# Editing a minibinder against rhamnulose-1-phosphate aldolase

A proline in a surface loop marks this site on rhamnulose-1-phosphate aldolase from Siccibacter. The starting design, a 94-residue minibinder, gathers three leucines and a tryptophan around its ring and also reaches a neighbouring target helix. Every structure and binding effect described here is computed rather than measured.

Target sequence: MLNILDAWFVQGMIKATSDAWLKGWDERNGGNLTLRLDDADIAPFHADFHTQPRYIALSQPMPLLANTPFIVTGSGKFFRNVQLDPTANLGIVKVDSDGAGYHILWGLTHDAVPTSELPAHFLSHAERIRATQGNDRVIMHCHATNLIALTYVLENDSNLITRKLWEGSTECLVVFPDGVGILPWMVPGTDEIGRATADAMQKHALVLWPFHGVFGSGPTLDETFGLIDTAEKSAEVLVKVYAMGGMKQTITRQELIALGQRFGVSPMQSALNLYD

Starting binder sequence: GEEEFKKFLLKFLLLLVRLAKKYIKKMDDEQKKVMYRLQRSVWRIIQKPEISKEDKKKLGEQIKEYLKVLGDLKEMIEEVKKSEAYKKVMEYLQ

Modelled complex:
Amino acid sequence: MLNILDAWFVQGMIKATSDAWLKGWDERNGGNLTLRLDDADIAPFHADFHTQPRYIALSQPMPLLANTPFIVTGSGKFFRNVQLDPTANLGIVKVDSDGAGYHILWGLTHDAVPTSELPAHFLSHAERIRATQGNDRVIMHCHATNLIALTYVLENDSNLITRKLWEGSTECLVVFPDGVGILPWMVPGTDEIGRATADAMQKHALVLWPFHGVFGSGPTLDETFGLIDTAEKSAEVLVKVYAMGGMKQTITRQELIALGQRFGVSPMQSALNLYD
Amino acid sequence: GEEEFKKFLLKFLLLLVRLAKKYIKKMDDEQKKVMYRLQRSVWRIIQKPEISKEDKKKLGEQIKEYLKVLGDLKEMIEEVKKSEAYKKVMEYLQ
């Protein structure tokens, strides 16, 4: 007999949320995580589903996600507690056939609801599905400390932030050659910030919310976590370098070109040519 | 009028999304690219306050490209062409 708590997607959500908390990215109820599933993933667990699934209408219809199931973190839930009680802190939701809302098929017990950032996640999922020909399945939001710190000291400019992160660690160009988007500051939990995030996600798998956090996208939980972790490592190095009086040298434009050629990636040209 | 056209555009979009899920594993990368581009274009047109002649012309071209790129996916092409949503959308694009 299959137990939904042993399902790969539940175990994956447990690991990602626990690891993100241990990294210090998800204090209290900070952060949220969604993973797009297929019907085949959840079909074996139908007996574990609610007999009377709650329905929640979307303020913005999502026809591009019609009939799509997701596993999502709950509103007000702590990442550190997901492993303690996954059924209370996670939910499986399925967008209805016209995209007008979704049913909570499993989890989110005691009248819990999905993350308040779910609209931003859905809009970003739709854009990443198009941008990656269906490969991206994960949207992760967290409060990565050093990435946030950089939003106070670097100008709010995608080209500059991308170039600096590429300069902070050799890995970065290869891991996010499409660069990093950044929004103006906006009130979280609104349709406006969700649309702005999704617009940036057309071009970037990473989007910064200044003074707040980061959104990342990828094909798996591991790849999405790794994307944020790599960018955050570079940000941490940059914070230390700035505290030490700033850079005296770093990876040059020509060295970035050579790196991109070596690993077969096409760097965002506006960031590569920032100083031209 | 235009509101009726948008109703059929939405039905068409939902058909495209459903068929994508049904046939995705049989599609190559170019087919997926053209398909997702069409879905996005339809949704964006639905959200516009007014649908221009240029919008209609571009949409017609994208639908034609979509059907052509599907190639040997005969069952998928048949499902699109027999649908009321497709037929009505094509009438409005005349």

Each step makes one edit to the incumbent, the best design so far, and is judged against it.

Step 1. Predicted binding for the L14A variant is far weaker than for the starting design, which remains the incumbent. Leu14, on binder helix 1, rests against target Pro63 and Asp98. Alanine still touches both, but binder Tyr36 loses its contact with target Gly134. A methyl group probably buries too little surface to replace leucine.

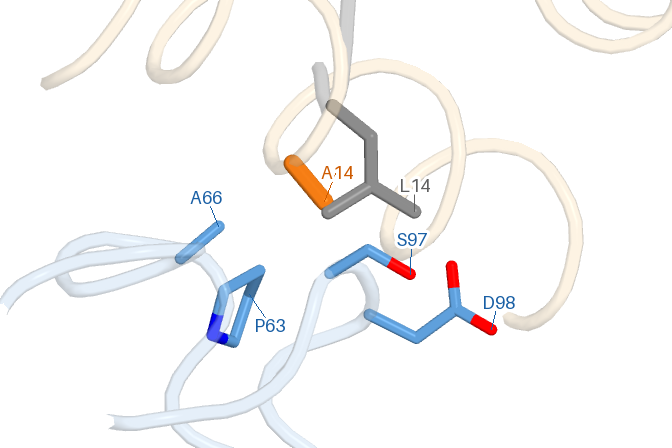
L14A beside target Pro63 and Asp98, with the old side chain gray, the new one orange and target residues blue. Here and below, any dashes link polar atoms that lie close in one sampled model; only those that persist from model to model count as bonds in the text.

Step 2. L14N appears in the model to impair binding severely, and is dropped. The variant cannot be placed reliably on the target, so its contacts are unknown. Asparagine is close to leucine in size, but its polar amide is plausibly a poor partner for the ring of target Pro63.

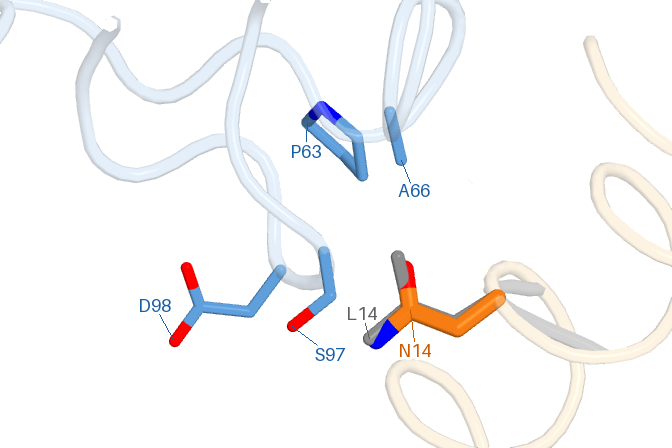
L14N laid onto the incumbent's pose, near target Pro63 and Asp98.

Step 3. If the binder acquires K21S, the complex is expected to be much less stable, so lysine stays. Lys21, on binder helix 1, forms a salt bridge with target Asp39 and a hydrogen bond to the backbone of target Asn67. The variant has no dependable placement, but serine is uncharged and probably too short to reach either partner.

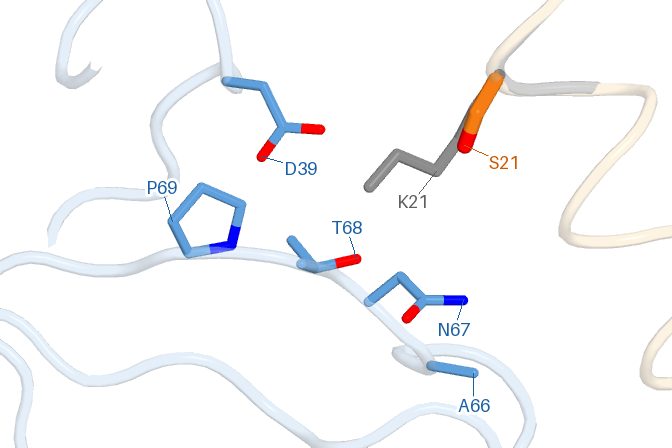
K21S laid onto the incumbent's pose, near target Asp39, Asn67 and Thr68.

Step 4. Modelled binding strength for K21L falls far below the incumbent's, and the edit is discarded. No clear binding arrangement emerges. Leucine can mimic part of lysine's hydrocarbon stem but offers no polar group to target Asp39 or Asn67. Together with serine, it suggests that the position needs lysine's reach, its charged tip, or both.

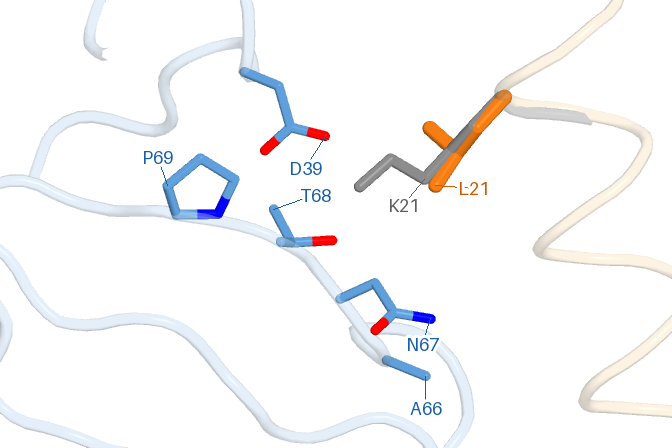
K21L overlaid on the incumbent's pose, near target Asp39, Asn67 and Thr68.

Step 5. K33H is predicted to impair binding greatly, and is not kept. Lys33, on binder helix 2, only grazes target Gln133, and the histidine variant cannot be positioned with any certainty. So slight a starting contact does not explain so large a loss.

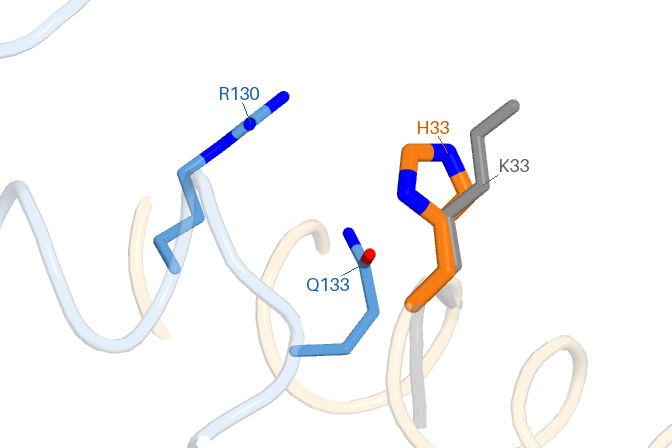
K33H laid onto the incumbent's pose, near target Arg130 and Gln133.

Step 6. With L14F, the computed complex is far less stable, and the incumbent stands. How this variant sits on the target is uncertain. Phenylalanine is hydrophobic like leucine, so the likely problem is shape: its broad, rigid ring may not fit against target Pro63 and Asp98.

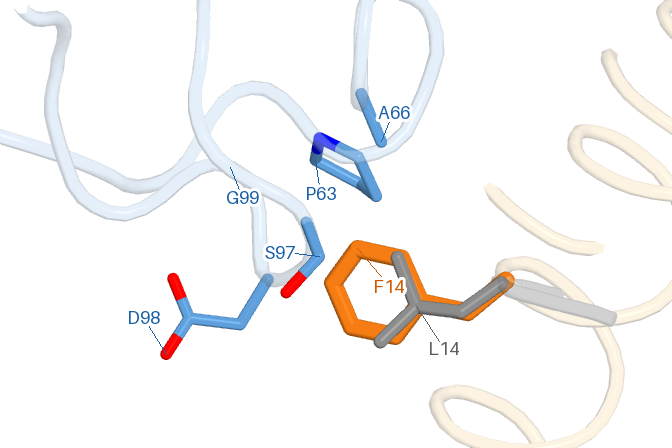
L14F with target Pro63, Asp98 and Gly99.

Step 7. Predicted affinity for the L14K variant is much lower than for the incumbent, so leucine is retained. Lysine could in principle pair with target Asp98, but the model yields no trustworthy complex to support this. A nearby opposite charge seems not to compensate for losing leucine's fit against target Pro63.

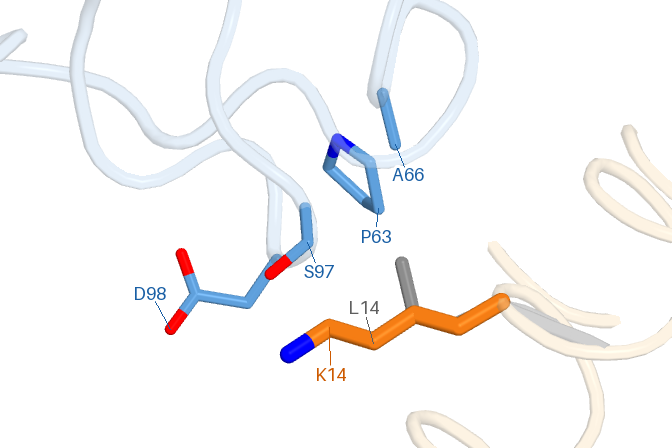
L14K overlaid on the incumbent's pose, near target Pro63 and Asp98.

Step 8. K33R appears to have essentially no effect on predicted binding, and is not carried forward. Arginine lies against target Gln133, which lysine only brushes, yet the fuller contact brings no clear gain. Set beside histidine, this suggests that a long, positively charged side chain suits binder position 33.

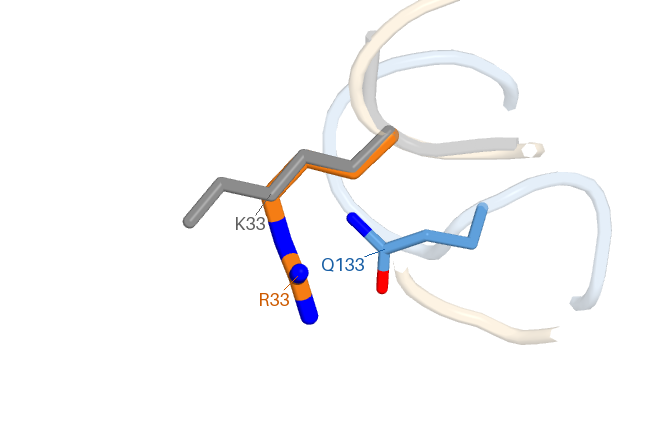
K33R with target Gln133.

Step 9. Should the binder take on Y36H, the complex is expected to be far less stable, so tyrosine stays. Tyr36, on binder helix 2, spreads across target Ile129, Arg130, Gln133 and Gly134, where a helix gives way to a loop. The variant finds no convincing placement. Histidine's smaller, more polar ring probably covers this patch less well.

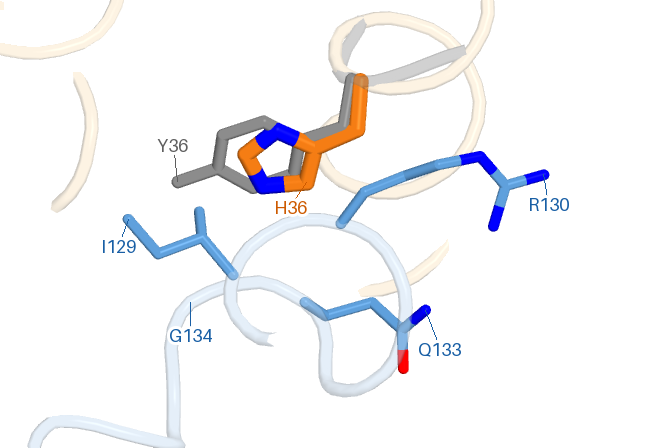
Y36H laid onto the incumbent's pose, near target Ile129, Arg130, Gln133 and Gly134.

Step 10. Computed binding strength for the R37D variant is higher than for the incumbent. Arg37, on binder helix 2, has no lasting contact with the target, whereas aspartate forms a salt bridge with target Arg130. Binder Trp43 also gains a contact with target Pro61. Reversing the charge probably helps by giving the target's arginine a partner on an otherwise positive stretch of the binder. This variant becomes the incumbent.

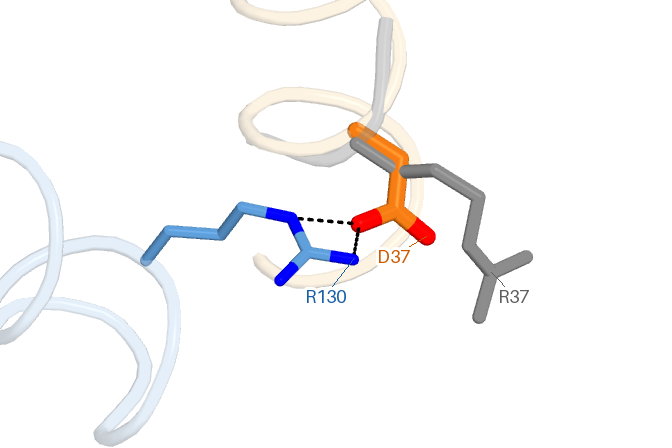
R37D with target Arg130.

Step 11. R40K is predicted to impair binding, and is set aside. Arg40, on binder helix 2, makes a salt bridge with target Glu127 and a hydrogen bond to target Gln202, while lying against the like-charged target Arg130. Lysine keeps all of these, so the local contacts do not explain the decline. Binder Trp43 does lose its contact with target Pro61, which may contribute.

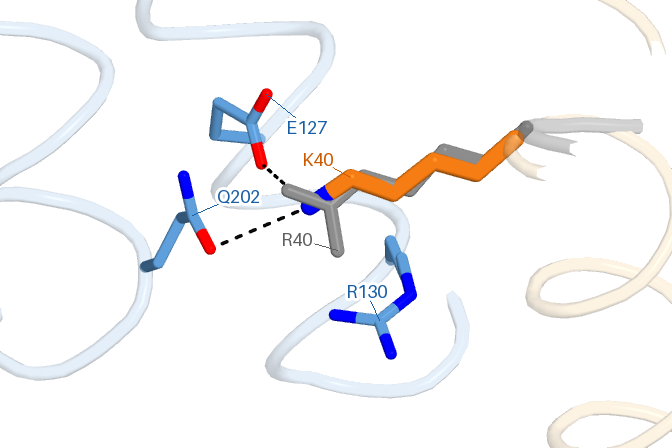
R40K with target Glu127, Arg130 and Gln202.

Step 12. Once the binder carries L14H, the modelled complex is much less stable, and the edit is rejected. There is no reliable structure from which to read new contacts. Histidine combines polarity with a rigid ring, and neither property seems to suit the place leucine occupies beside target Pro63 and Asp98.

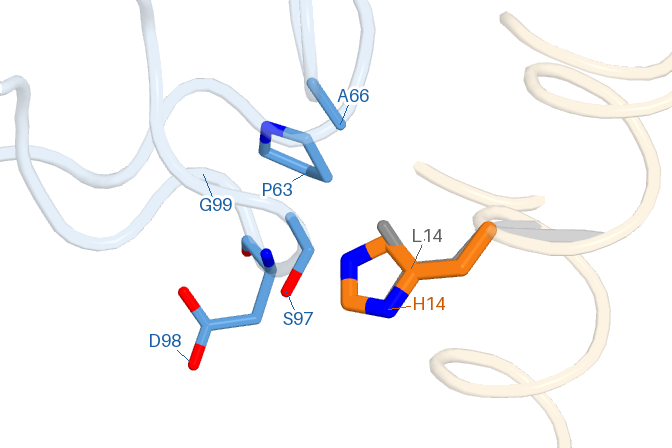
L14H overlaid on the incumbent's pose, near target Pro63, Asp98 and Gly99.

Step 13. Binding for the Q39W variant is predicted to be far weaker than for the incumbent, so glutamine remains. Gln39, on binder helix 2, makes only glancing contact with target Leu64. Tryptophan offers more hydrophobic surface, but the variant's position on the target is unresolved. There may be too little room for its double ring.

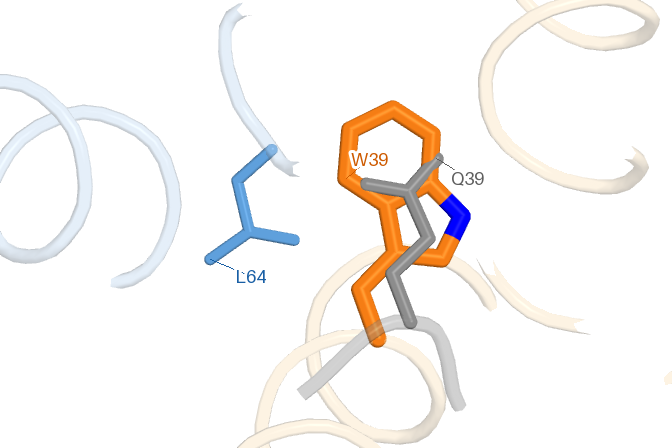
Q39W with target Leu64.

Step 14. R40M appears in the model to improve binding. Methionine gives up arginine's salt bridge with target Glu127 and hydrogen bond to target Gln202, and instead nestles among target Leu64, Glu127 and Arg130. Binder Arg44 takes over both polar interactions, and binder Gln47 gains a hydrogen bond to target Gln60. Unlike arginine or lysine, methionine fills this space without pressing a positive charge against target Arg130, which plausibly helps alongside the new contacts. R40M joins R37D in the incumbent.

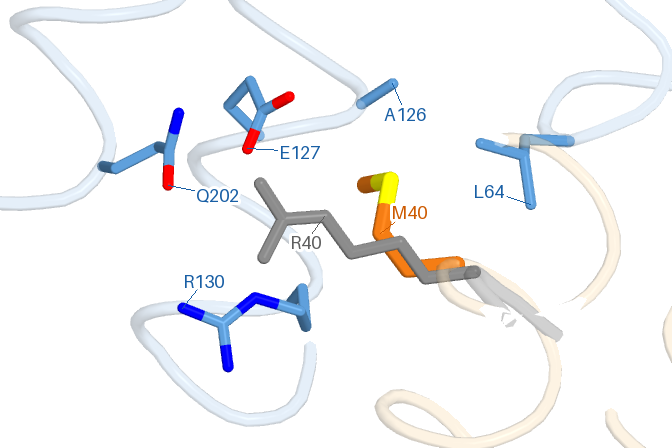
R40M with target Leu64, Glu127, Arg130 and Gln202.

Step 15. Assuming the binder acquires R44K, the complex is expected to be about as stable as before, and the incumbent is unchanged. Arg44, on binder helix 2, pairs with target Glu127 and hydrogen bonds to target Gln202, but also sits near target Arg130. Lysine scarcely reaches the first two and is no longer close to the third. Lost attraction and relieved repulsion may roughly cancel.

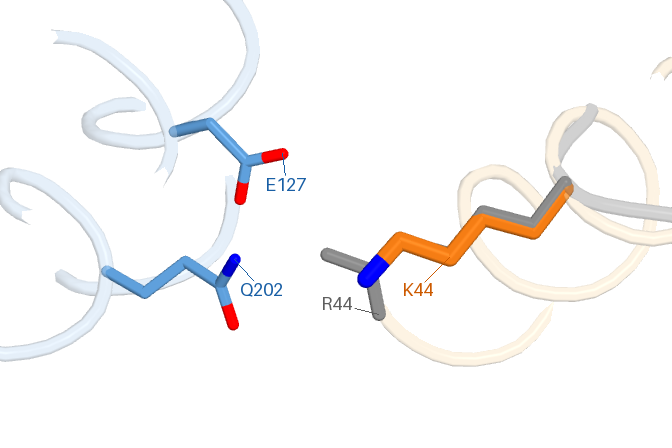
R44K with target Glu127 and Gln202.

Step 16. Predicted binding strength for Q39Y is far below the incumbent's, and the edit is dropped. Tyrosine settles against target Leu64, which glutamine hardly meets, so the contacts alone do not account for the loss. With tryptophan also faring poorly, a bulky ring here may disturb the fit of the surrounding interface.

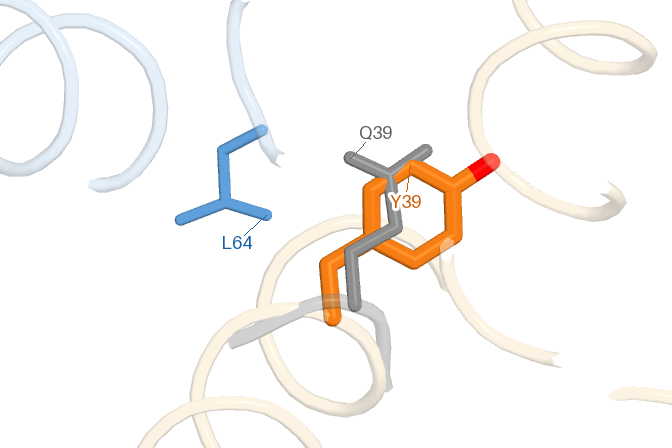
Q39Y with target Leu64.

The best design overall carries R37D and R40M. It is predicted to bind far better than the starting design, and its interface is modelled with confidence.

Final binder sequence: GEEEFKKFLLKFLLLLVRLAKKYIKKMDDEQKKVMYDLQMSVWRIIQKPEISKEDKKKLGEQIKEYLKVLGDLKEMIEEVKKSEAYKKVMEYLQ

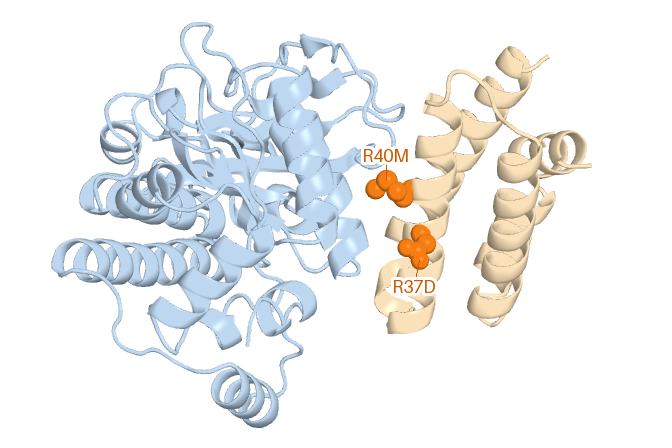
The final complex, with the target pale blue, the binder pale orange and the side chains changed by R37D and R40M as orange spheres.

At the target's Pro63 and Leu64 loop, the predictions favor a hydrophobic cover made of binder Leu10, Leu13, Leu14, Val17 and Trp43. Of these, only position 14 is varied, and leucine far outperforms the smaller, polar, charged and aromatic alternatives tried. Binder Lys21, which in the final model touches target Asn67 and hydrogen bonds to target Thr68, is preferred to shorter, neutral residues.

Around target Arg130, the predictions favor a binder with tyrosine's broad ring at 36, an acidic side chain at 37 and a flexible, nonpolar one at 40. Binder Arg44 and Gln47 add polar contacts, and lysine and arginine serve about equally at 33 and 44. The choices to avoid, by these predictions, are positive charge at 37 or 40, histidine at 33 or 36, and large aromatic rings at 39, even when they add a contact.